Client: The target is Immunity protein 35 from Kibdelosporangium: MSPTTEQSIADTLPDSYDADFNTAVAEMVADQAPRVFAVVLEYGEQVEAEIAAWGMALDDYAYMTTADGKTQYLLAEPDNALRYVRNRTNITPHLVWATPSELAAQE

The starting nanobody, numbered sequentially, is: EVQLVESGGGLVQPGGSLTLSCAASGFTFSSLGMAWYRQAPGKKRELVAFINIDGDADYMDSVKGRFTISRDNAKNSVYLQMNSLRAEDTAVYYCAAFDFASFTFSWGQGTLVTVSS

Structure prediction before any mutation:
């Protein structure tokens, strides 16, 4: 039994181990994050828009929920989302992929 | 826990039709999304069709217009009507239940569909 080895190593470890762990966690999340999309309804021609649904593209399906949270779908592919929202005269649905946030890198 | 039993698989000629059935038992069937997946040898499993609790359905592109998913909440059952079958539809077909609250799937044991002349 060598208790001095364990305590001596722990006492001398630099703060970079915490930074390395946090970096590894952030990289894991970035690597595994699903792509996020919204279904946006355009009213008129560039007059007004609203988000009707949010979704995530996963390995073998997409998940989507309406913005009011009442209805959920599994979709065979993200483009199918456009079939489940309003599409009438003067209302045009669009699939818009969210850009990964750059805000965490700037802070 | 939901238990799912598929039936209706078999051997069919190209252009033919089959109906797959899935009987569910366990908790509240009407609160689950229901799906059919398939897996051919050496390929990744793929979502064929999904039907939500209010009956709206979604399909992979290659089966749209040929396959129809439906559910009967009174019989705790989901169905897949497969028409105009092609050789590339040959696979083990799995019934799946999706619980939106826990984000988890429950799976049946699968039923084999073989499309061959």
């Amino acid at each position: 039994m060598s208790p001095t080895t364990e305590q001596s190593i722990a006492d001398t470890l630099p703060d970079s181990y915490d930074a390395d762990f946090n970096t590894a966690v952030a990289e894991m999340v970035a690597d595994q994050a699903p792509r996020v999309f919204a279904v946006v309804l355009e009213y008129g021609e560039q007059v007004e828009a609203e988000i009707a649904a949010w979704g995530m593209a996963l390995d073998d399906y997409a998940y989507m929920t309406t913005a009011d949270g009442k209805t959920q779908y599994l979709l065979a592919e993200p483009d199918n989302a456009l079939r489940y929202v309003r599409n009438r005269t003067n209302i045009t649905p669009h699939l818009v992929w969210a850009t990964p946030s750059e805000l965490a890198a700037q802070e | 826990e939901v238990q799912l039993v598929e039936s209706g698989g078999g051997l069919v000629q190209p252009g033919g039709s089959l109906t797959l059935s899935c009987a569910a038992s366990g908790f509240t069937f009407s609160s689950l999304g229901m799906a059919w997946y398939r897996q051919a040898p050496g390929k990744k499993r793929e979502l064929v069709a999904f039907i939500n609790i209010d009956g709206d359905a979604d399909y992979m592109d290659s089966v749209k217009g040929r396959f129809t998913i439906s559910r009967d909440n009174a019989k705790n059952s989901v169905y897949l009507q497969m028409n105009s079958l092609r050789a590339e539809d040959t696979a083990v077909y799995y019934c799946a239940a999706f619980d939106f609250a826990s984000f988890t799937f429950s799976w049946g044991q699968g039923t084999l569909v073989t499309v061959s002349s």

Consultant: Every structure and binding outcome here comes from prediction, not measurement.

Client: The first step is Phe100 to Leu in the binder's CDR3, where the ring touches target Tyr63, Gln72 and Tyr73. Does it weaken or strengthen the predicted grip?

Consultant: It weakens it, so the start remains the current lead. The variant cannot be placed reliably, but leucine probably covers the tyrosines less well than a flat ring.

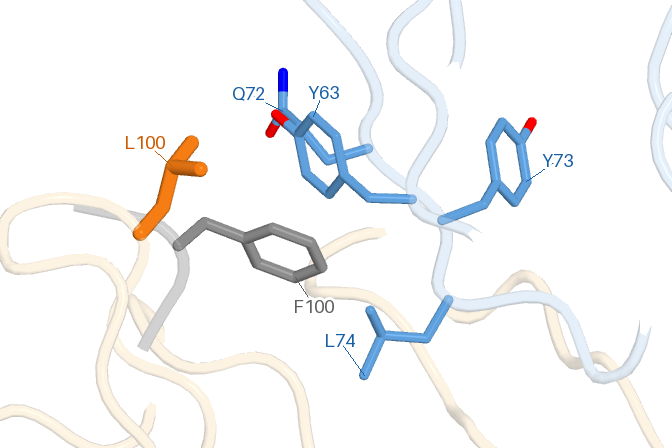
Phe100 to Leu, with the old side chain gray, the new one orange, and target Tyr63, Gln72, Tyr73 and Leu74 blue. Each close-up shows one of several predicted models, with close polar atoms joined by dashes; the discussion ignores those that don't recur across predictions.

Client: Next, Phe100 to Thr comes with Ala57 to Asp in CDR2, where the alanine's backbone hydrogen-bonds to target Tyr84. Is this variant predicted to bind more tightly than the current lead?

Consultant: No, far less tightly, with no dependable bound arrangement. Losing the ring plausibly contributes, but the two mutations' effects cannot be separated.

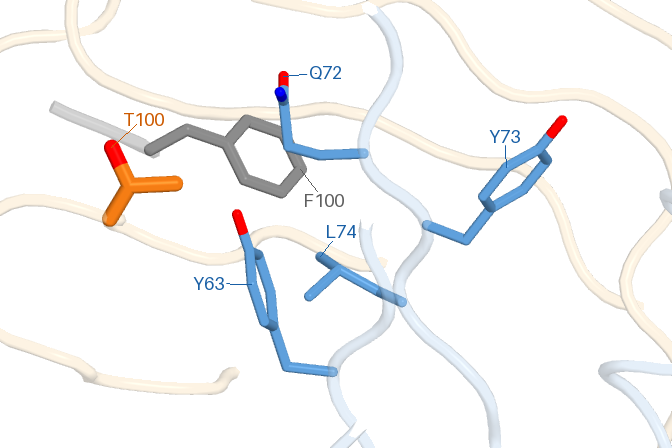
Phe100 to Thr beside target Tyr63, Gln72, Tyr73 and Leu74.

Client: CDR3's Phe103 rests against target Met56 and Tyr63. Would Phe103 to Ala be expected to raise or lower binding?

Consultant: Lower it, most likely. The new contacts are uncertain, but a methyl group presumably cannot fill the hydrophobic space the ring occupies.

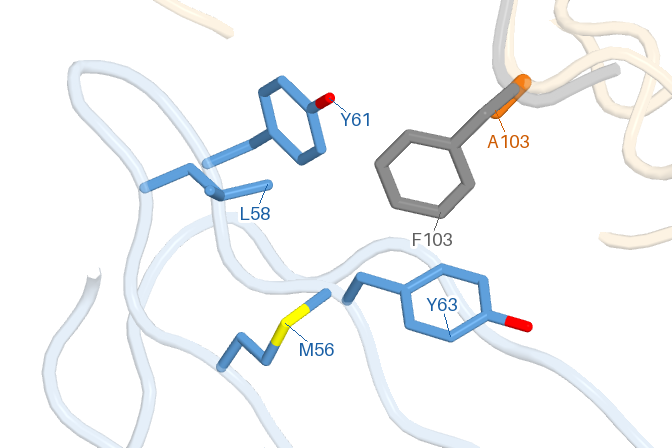
Phe103 to Ala with target Met56, Leu58, Tyr61 and Tyr63.

Client: CDR2's Phe50 lies against target Tyr73 and Leu74. How does Phe50 to Asp look for binding?

Consultant: Very poor; predicted binding deteriorates sharply, and no convincing complex emerges. Burying a charge against these largely nonpolar side chains is probably costly.

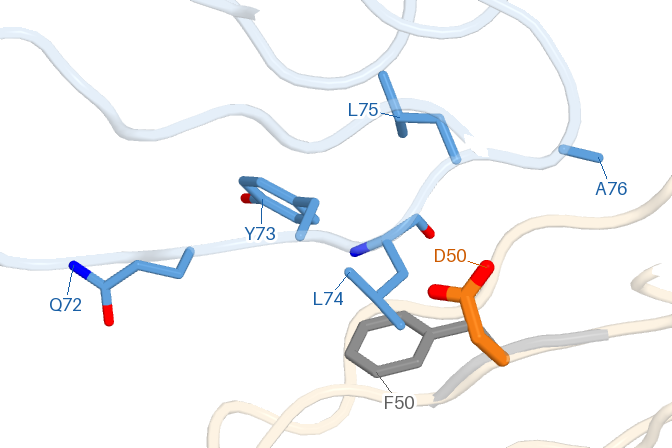
Phe50 to Asp, laid onto the earlier design's pose, with target residues Gln72 through Ala76.

Client: CDR2's Asp56 touches and hydrogen-bonds to target Tyr73. What would you expect Asp56 to Trp to do to binding, if anything?

Consultant: Probably nothing much, so the current lead stays. Tryptophan reaches target Tyr73, Leu75, Arg83 and Tyr84, and binder Asn52 now touches Tyr73. However, the hydrogen bond to Tyr73 goes, and binder Ala57 and Asp58 lose theirs to Tyr84. Gains and losses may cancel.

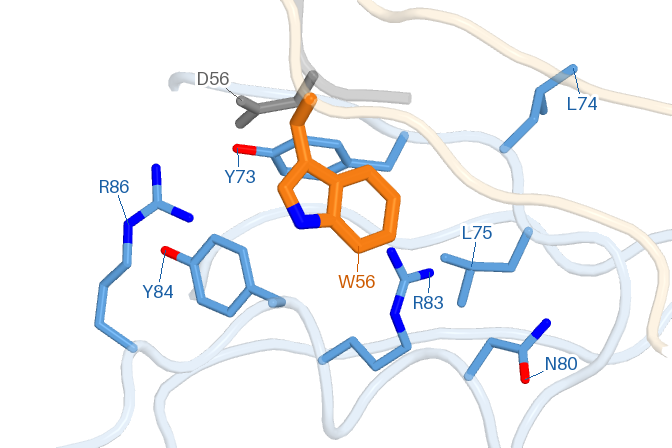
Asp56 to Trp among target residues including Tyr73, Leu75, Arg83 and Tyr84.

Client: How would Phe100 to Lys, replacing the ring beside target Tyr63, Gln72 and Tyr73, change the binder's engagement?

Consultant: It greatly weakens predicted engagement and leaves the binder's placement unresolved. A flexible, charged chain seems a poor substitute for an aromatic face here.

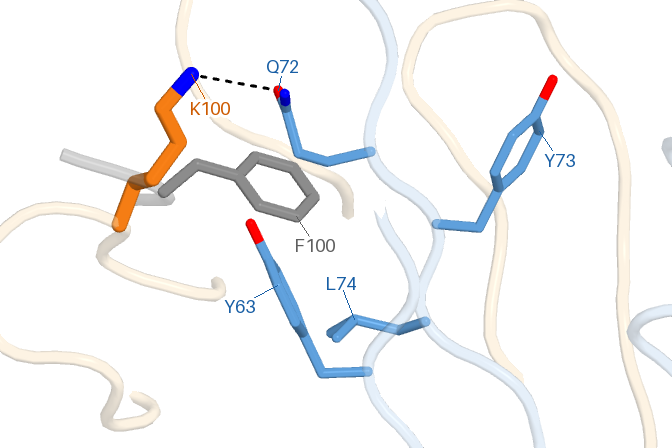
Phe100 to Lys near target Tyr63, Gln72, Tyr73 and Leu74.

Client: Take Ile53 to Asn with Asp56 to Asn in CDR2. Ile53 has no lasting target contact, while Asp56 meets target Tyr73. Does the pair weaken or strengthen the modelled grip?

Consultant: It strengthens it, and both mutations enter the current lead. Asn53 has no lasting contact either, and Asn56 still touches Tyr73 but without the hydrogen bond. The contacts don't explain the gain, and neither mutation can be credited alone.

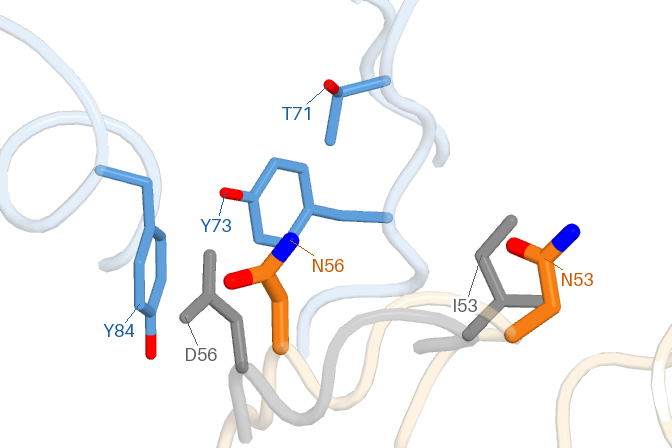
Ile53 to Asn and Asp56 to Asn with target Thr71, Tyr73 and Tyr84.

Client: Phe50 to Tyr adds a hydroxyl to the ring against target Tyr73 and Leu74. Is that predicted to bind more tightly than the current lead?

Consultant: No, much less tightly. Tyr50 keeps only Leu74. Binder Phe100 also reaches that leucine, but binder Asn52 loses a hydrogen bond to target Gln72's backbone, and binder Asn56 leaves Tyr73. The hydroxyl may be hard to accommodate.

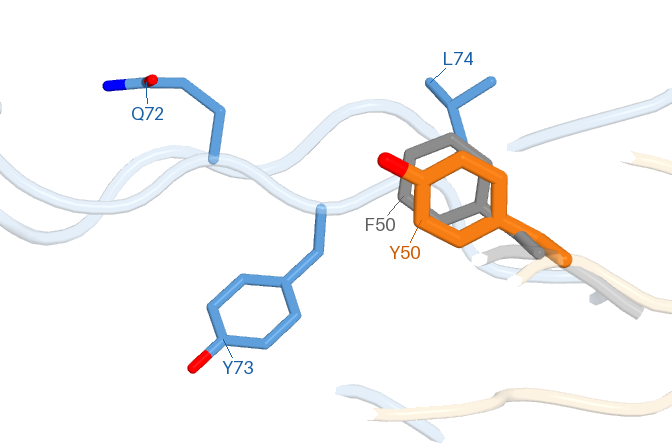
Phe50 to Tyr beside target Gln72, Tyr73 and Leu74.

Client: CDR3's Phe105 contacts target Tyr61 and Leu74. Would you expect Phe105 to Ile to raise or lower binding?

Consultant: Lower it, most likely by a lot. No trustworthy bound structure results, but the outcome suggests that hydrophobicity is insufficient without the ring's reach and shape.

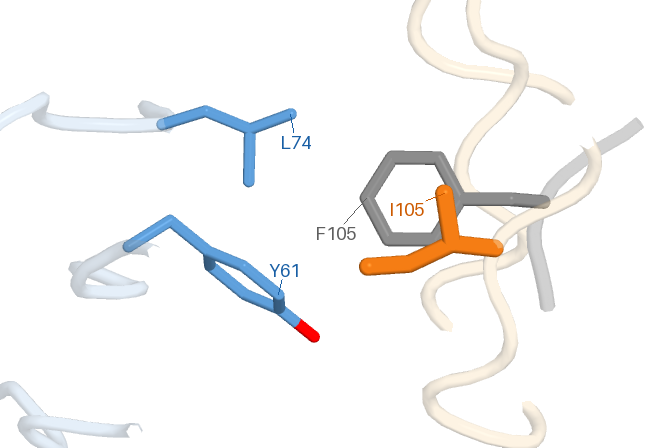
Phe105 to Ile with target Tyr61 and Leu74.

Client: How does Ser30 to Glu with Phe100 to Leu look? Ser30, in CDR1, has no persistent target contact, and Phe100 now touches target Tyr63 and Gln72.

Consultant: Poor; computed binding deteriorates greatly. Glu30 finds no stable partner and Leu100 keeps both neighbours, so the contacts reveal little. The earlier result for leucine alone suggests it contributes, though glutamate may too.

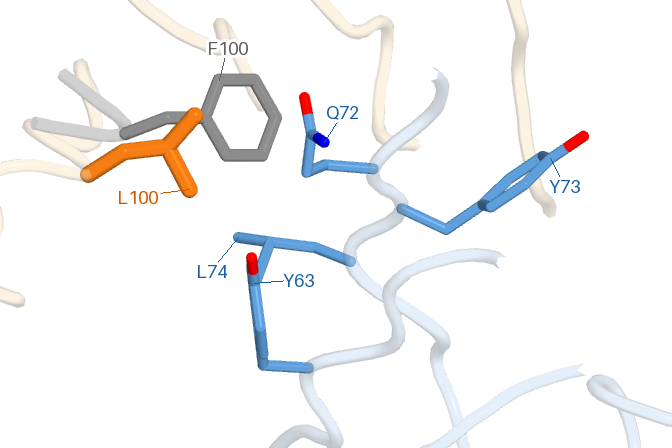
Phe100 to Leu alongside target Tyr63, Gln72, Tyr73 and Leu74.

Client: What would you expect from Phe100 to Ile, at that same contact with target Tyr63 and Gln72?

Consultant: Probably much weaker binding. Isoleucine touches both, and binder Phe98 gains contact with Tyr63. Keeping the same neighbours apparently does not reproduce the fit of an aromatic ring.

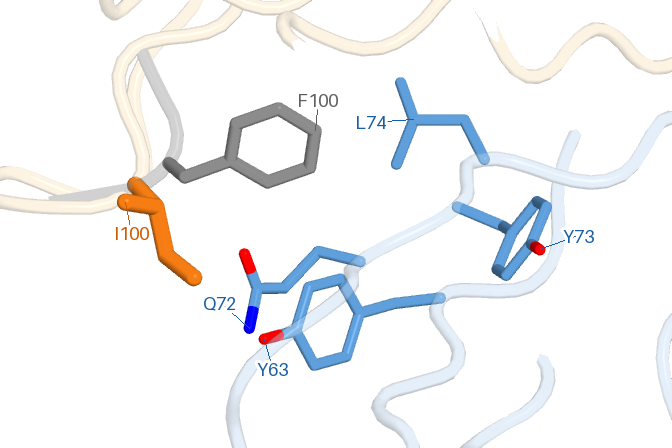
Phe100 to Ile with target Tyr63, Gln72, Tyr73 and Leu74.

Client: Binder Ala57 hydrogen-bonds through its backbone to target Tyr84. How would Ala57 to Thr change engagement?

Consultant: It strengthens predicted engagement and joins the current lead. The backbone bond persists, and binder framework residue Tyr37 now touches target Asp60. Threonine favors extended backbones and might steady this stretch, though it adds no target contact itself.

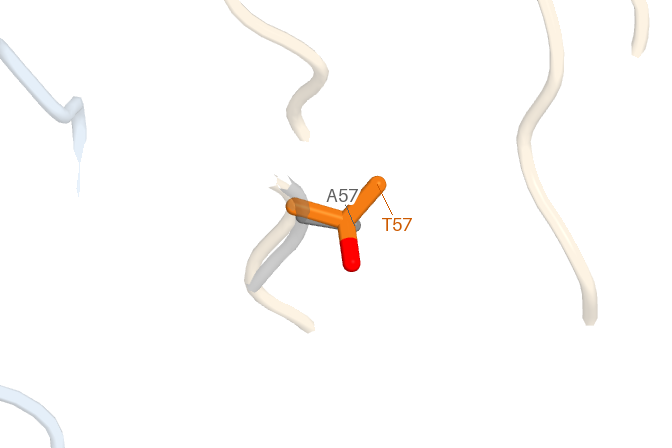
Ala57 to Thr, with no target residue close enough to be drawn.

Client: CDR2's Asp54 only grazes target Lys70. Does Asp54 to Gln weaken or strengthen the predicted grip?

Consultant: It strengthens it, and is carried forward. Gln54 hydrogen-bonds to target Thr71 and the backbone of Lys70. The longer, neutral amide probably reaches partners that aspartate cannot, and it can donate hydrogen bonds as well as accept them.

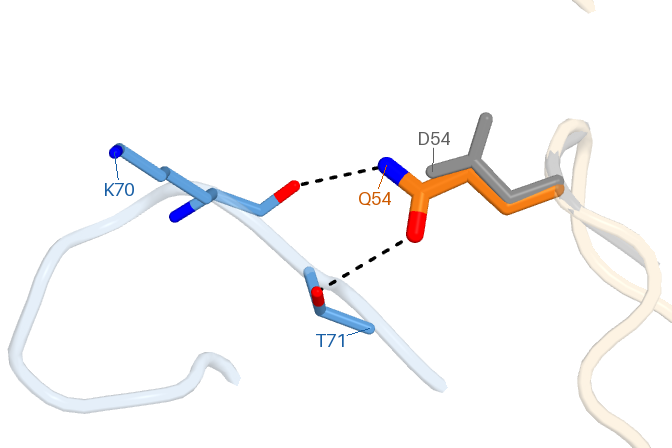
Asp54 to Gln beside target Lys70 and Thr71.

Client: CDR2's Asn52 hydrogen-bonds to the backbone of target Gln72. Is the Asn52 to Tyr variant modelled to bind more tightly than the current lead?

Consultant: No, far less tightly. Its position on the target is uncertain, but a bulky ring probably cannot fit where the short amide meets the backbone.

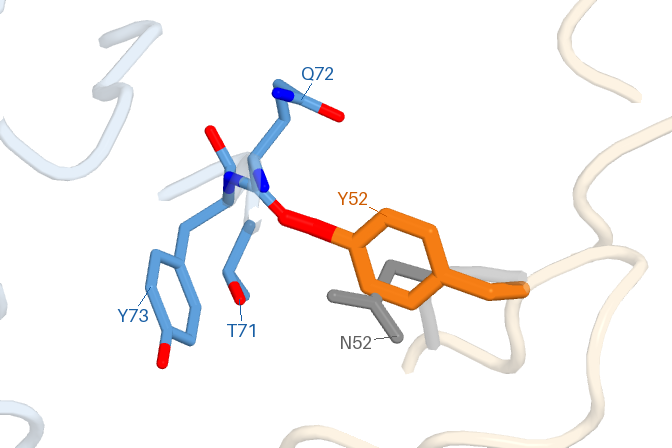
Asn52 to Tyr near target Thr71, Gln72 and Tyr73.

Client: Binder Asn56 leans on target Tyr73. Would Asn56 to Val be expected to raise or lower binding?

Consultant: Lower it substantially, most likely. Valine still touches Tyr73, while binder framework residue Leu47 loses target Leu75. Since tryptophan is tolerated in the starting design, branching near the backbone is a likelier problem than size or hydrophobicity.

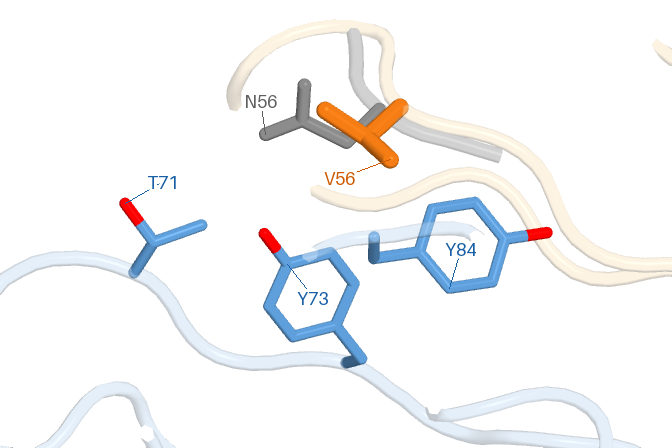
Asn56 to Val with target Thr71, Tyr73 and Tyr84.

Client: How does Asn52 to Gln with Asn56 to Tyr look? Those asparagines meet target Gln72's backbone and Tyr73, respectively.

Consultant: Poor; predicted binding falls steeply. Gln52 keeps the backbone bond, and Tyr56 touches target Tyr73 and Tyr84. However, binder Phe50 loses Tyr73, binder Gln54 loses its bond to target Lys70, and binder Leu47 trades target Leu74 for Tyr61. The larger pair may displace its neighbours, though neither mutation is isolated.

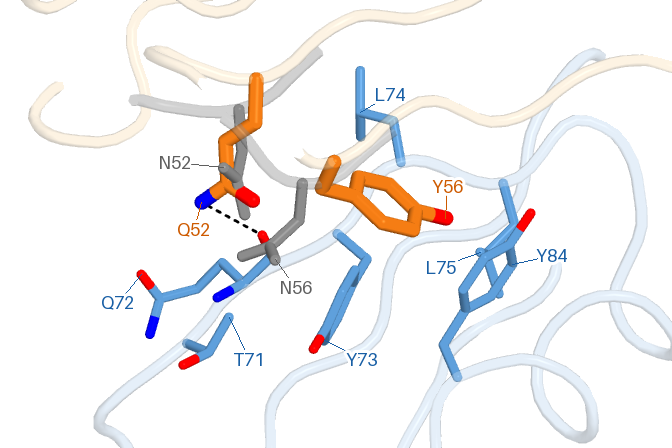
Asn52 to Gln and Asn56 to Tyr among target residues including Gln72, Tyr73 and Tyr84.

Client: With Thr57 and Gln54 in place, binder Phe50 still touches target Tyr73 and Leu74. What would you expect Phe50 to Tyr to do here?

Consultant: Probably weaken binding greatly again. Tyr50 retains both neighbours this time, so lost contacts don't explain it. Burying a hydroxyl without a good partner could account for both results.

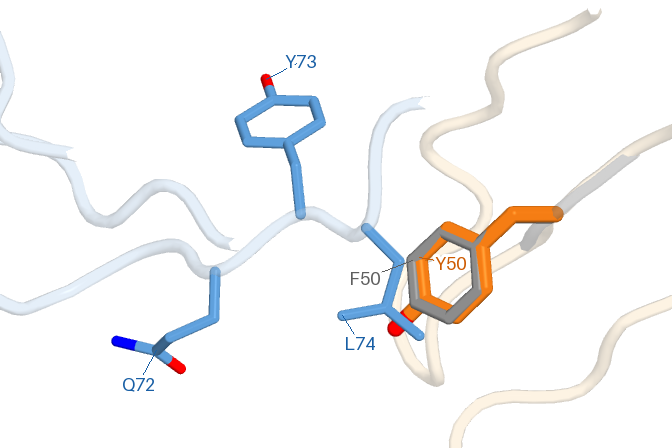
Phe50 to Tyr with target Gln72, Tyr73 and Leu74.

Client: Which variant ranks highest overall?

Consultant: The one combining Ile53 to Asn, Asp54 to Gln, Asp56 to Asn and Ala57 to Thr. It has a confidently modelled interface and is predicted to bind far better than the start: EVQLVESGGGLVQPGGSLTLSCAASGFTFSSLGMAWYRQAPGKKRELVAFINNQGNTDYMDSVKGRFTISRDNAKNSVYLQMNSLRAEDTAVYYCAAFDFASFTFSWGQGTLVTVSS

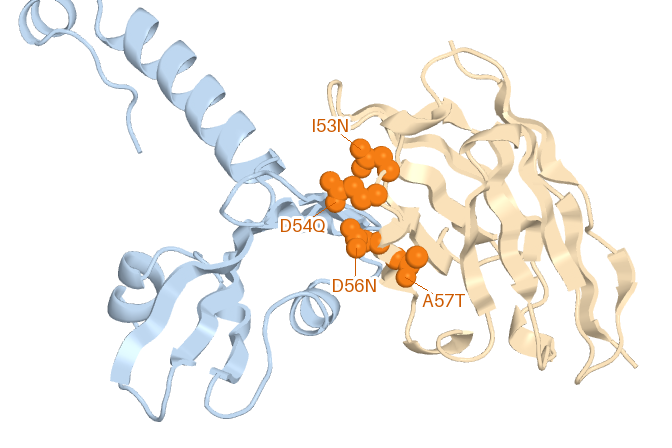
The whole final complex, with the target pale blue, the binder pale orange and the side chains that differ from the start as orange spheres.

Client: What does this target want from a binder?

Consultant: The predictions favor phenylalanines at binder positions 50, 100, 103 and 105, covering target Met56, Tyr61, Tyr63, Tyr73 and Leu74. In CDR2, they favor amides of suitable length: short Asn52 for target Gln72's backbone, and longer Gln54 for target Thr71 and Lys70's backbone. They also favor Thr57, and Asn53 with Asn56 as a pair.

Other modelled contacts go untested by mutation. Binder Leu47 and Phe98 meet target Leu74, and binder Arg45 forms a salt bridge with target Asp60. Binder Asp58 hydrogen-bonds to target Ala76, Asn80 and Tyr84, and joins binder Asp61 in pairing with target Arg83.

On the binder, the predictions argue against non-aromatic replacements at 100, 103 and 105, aspartate or even an added hydroxyl at 50, a bulky ring at 52, and valine at 56.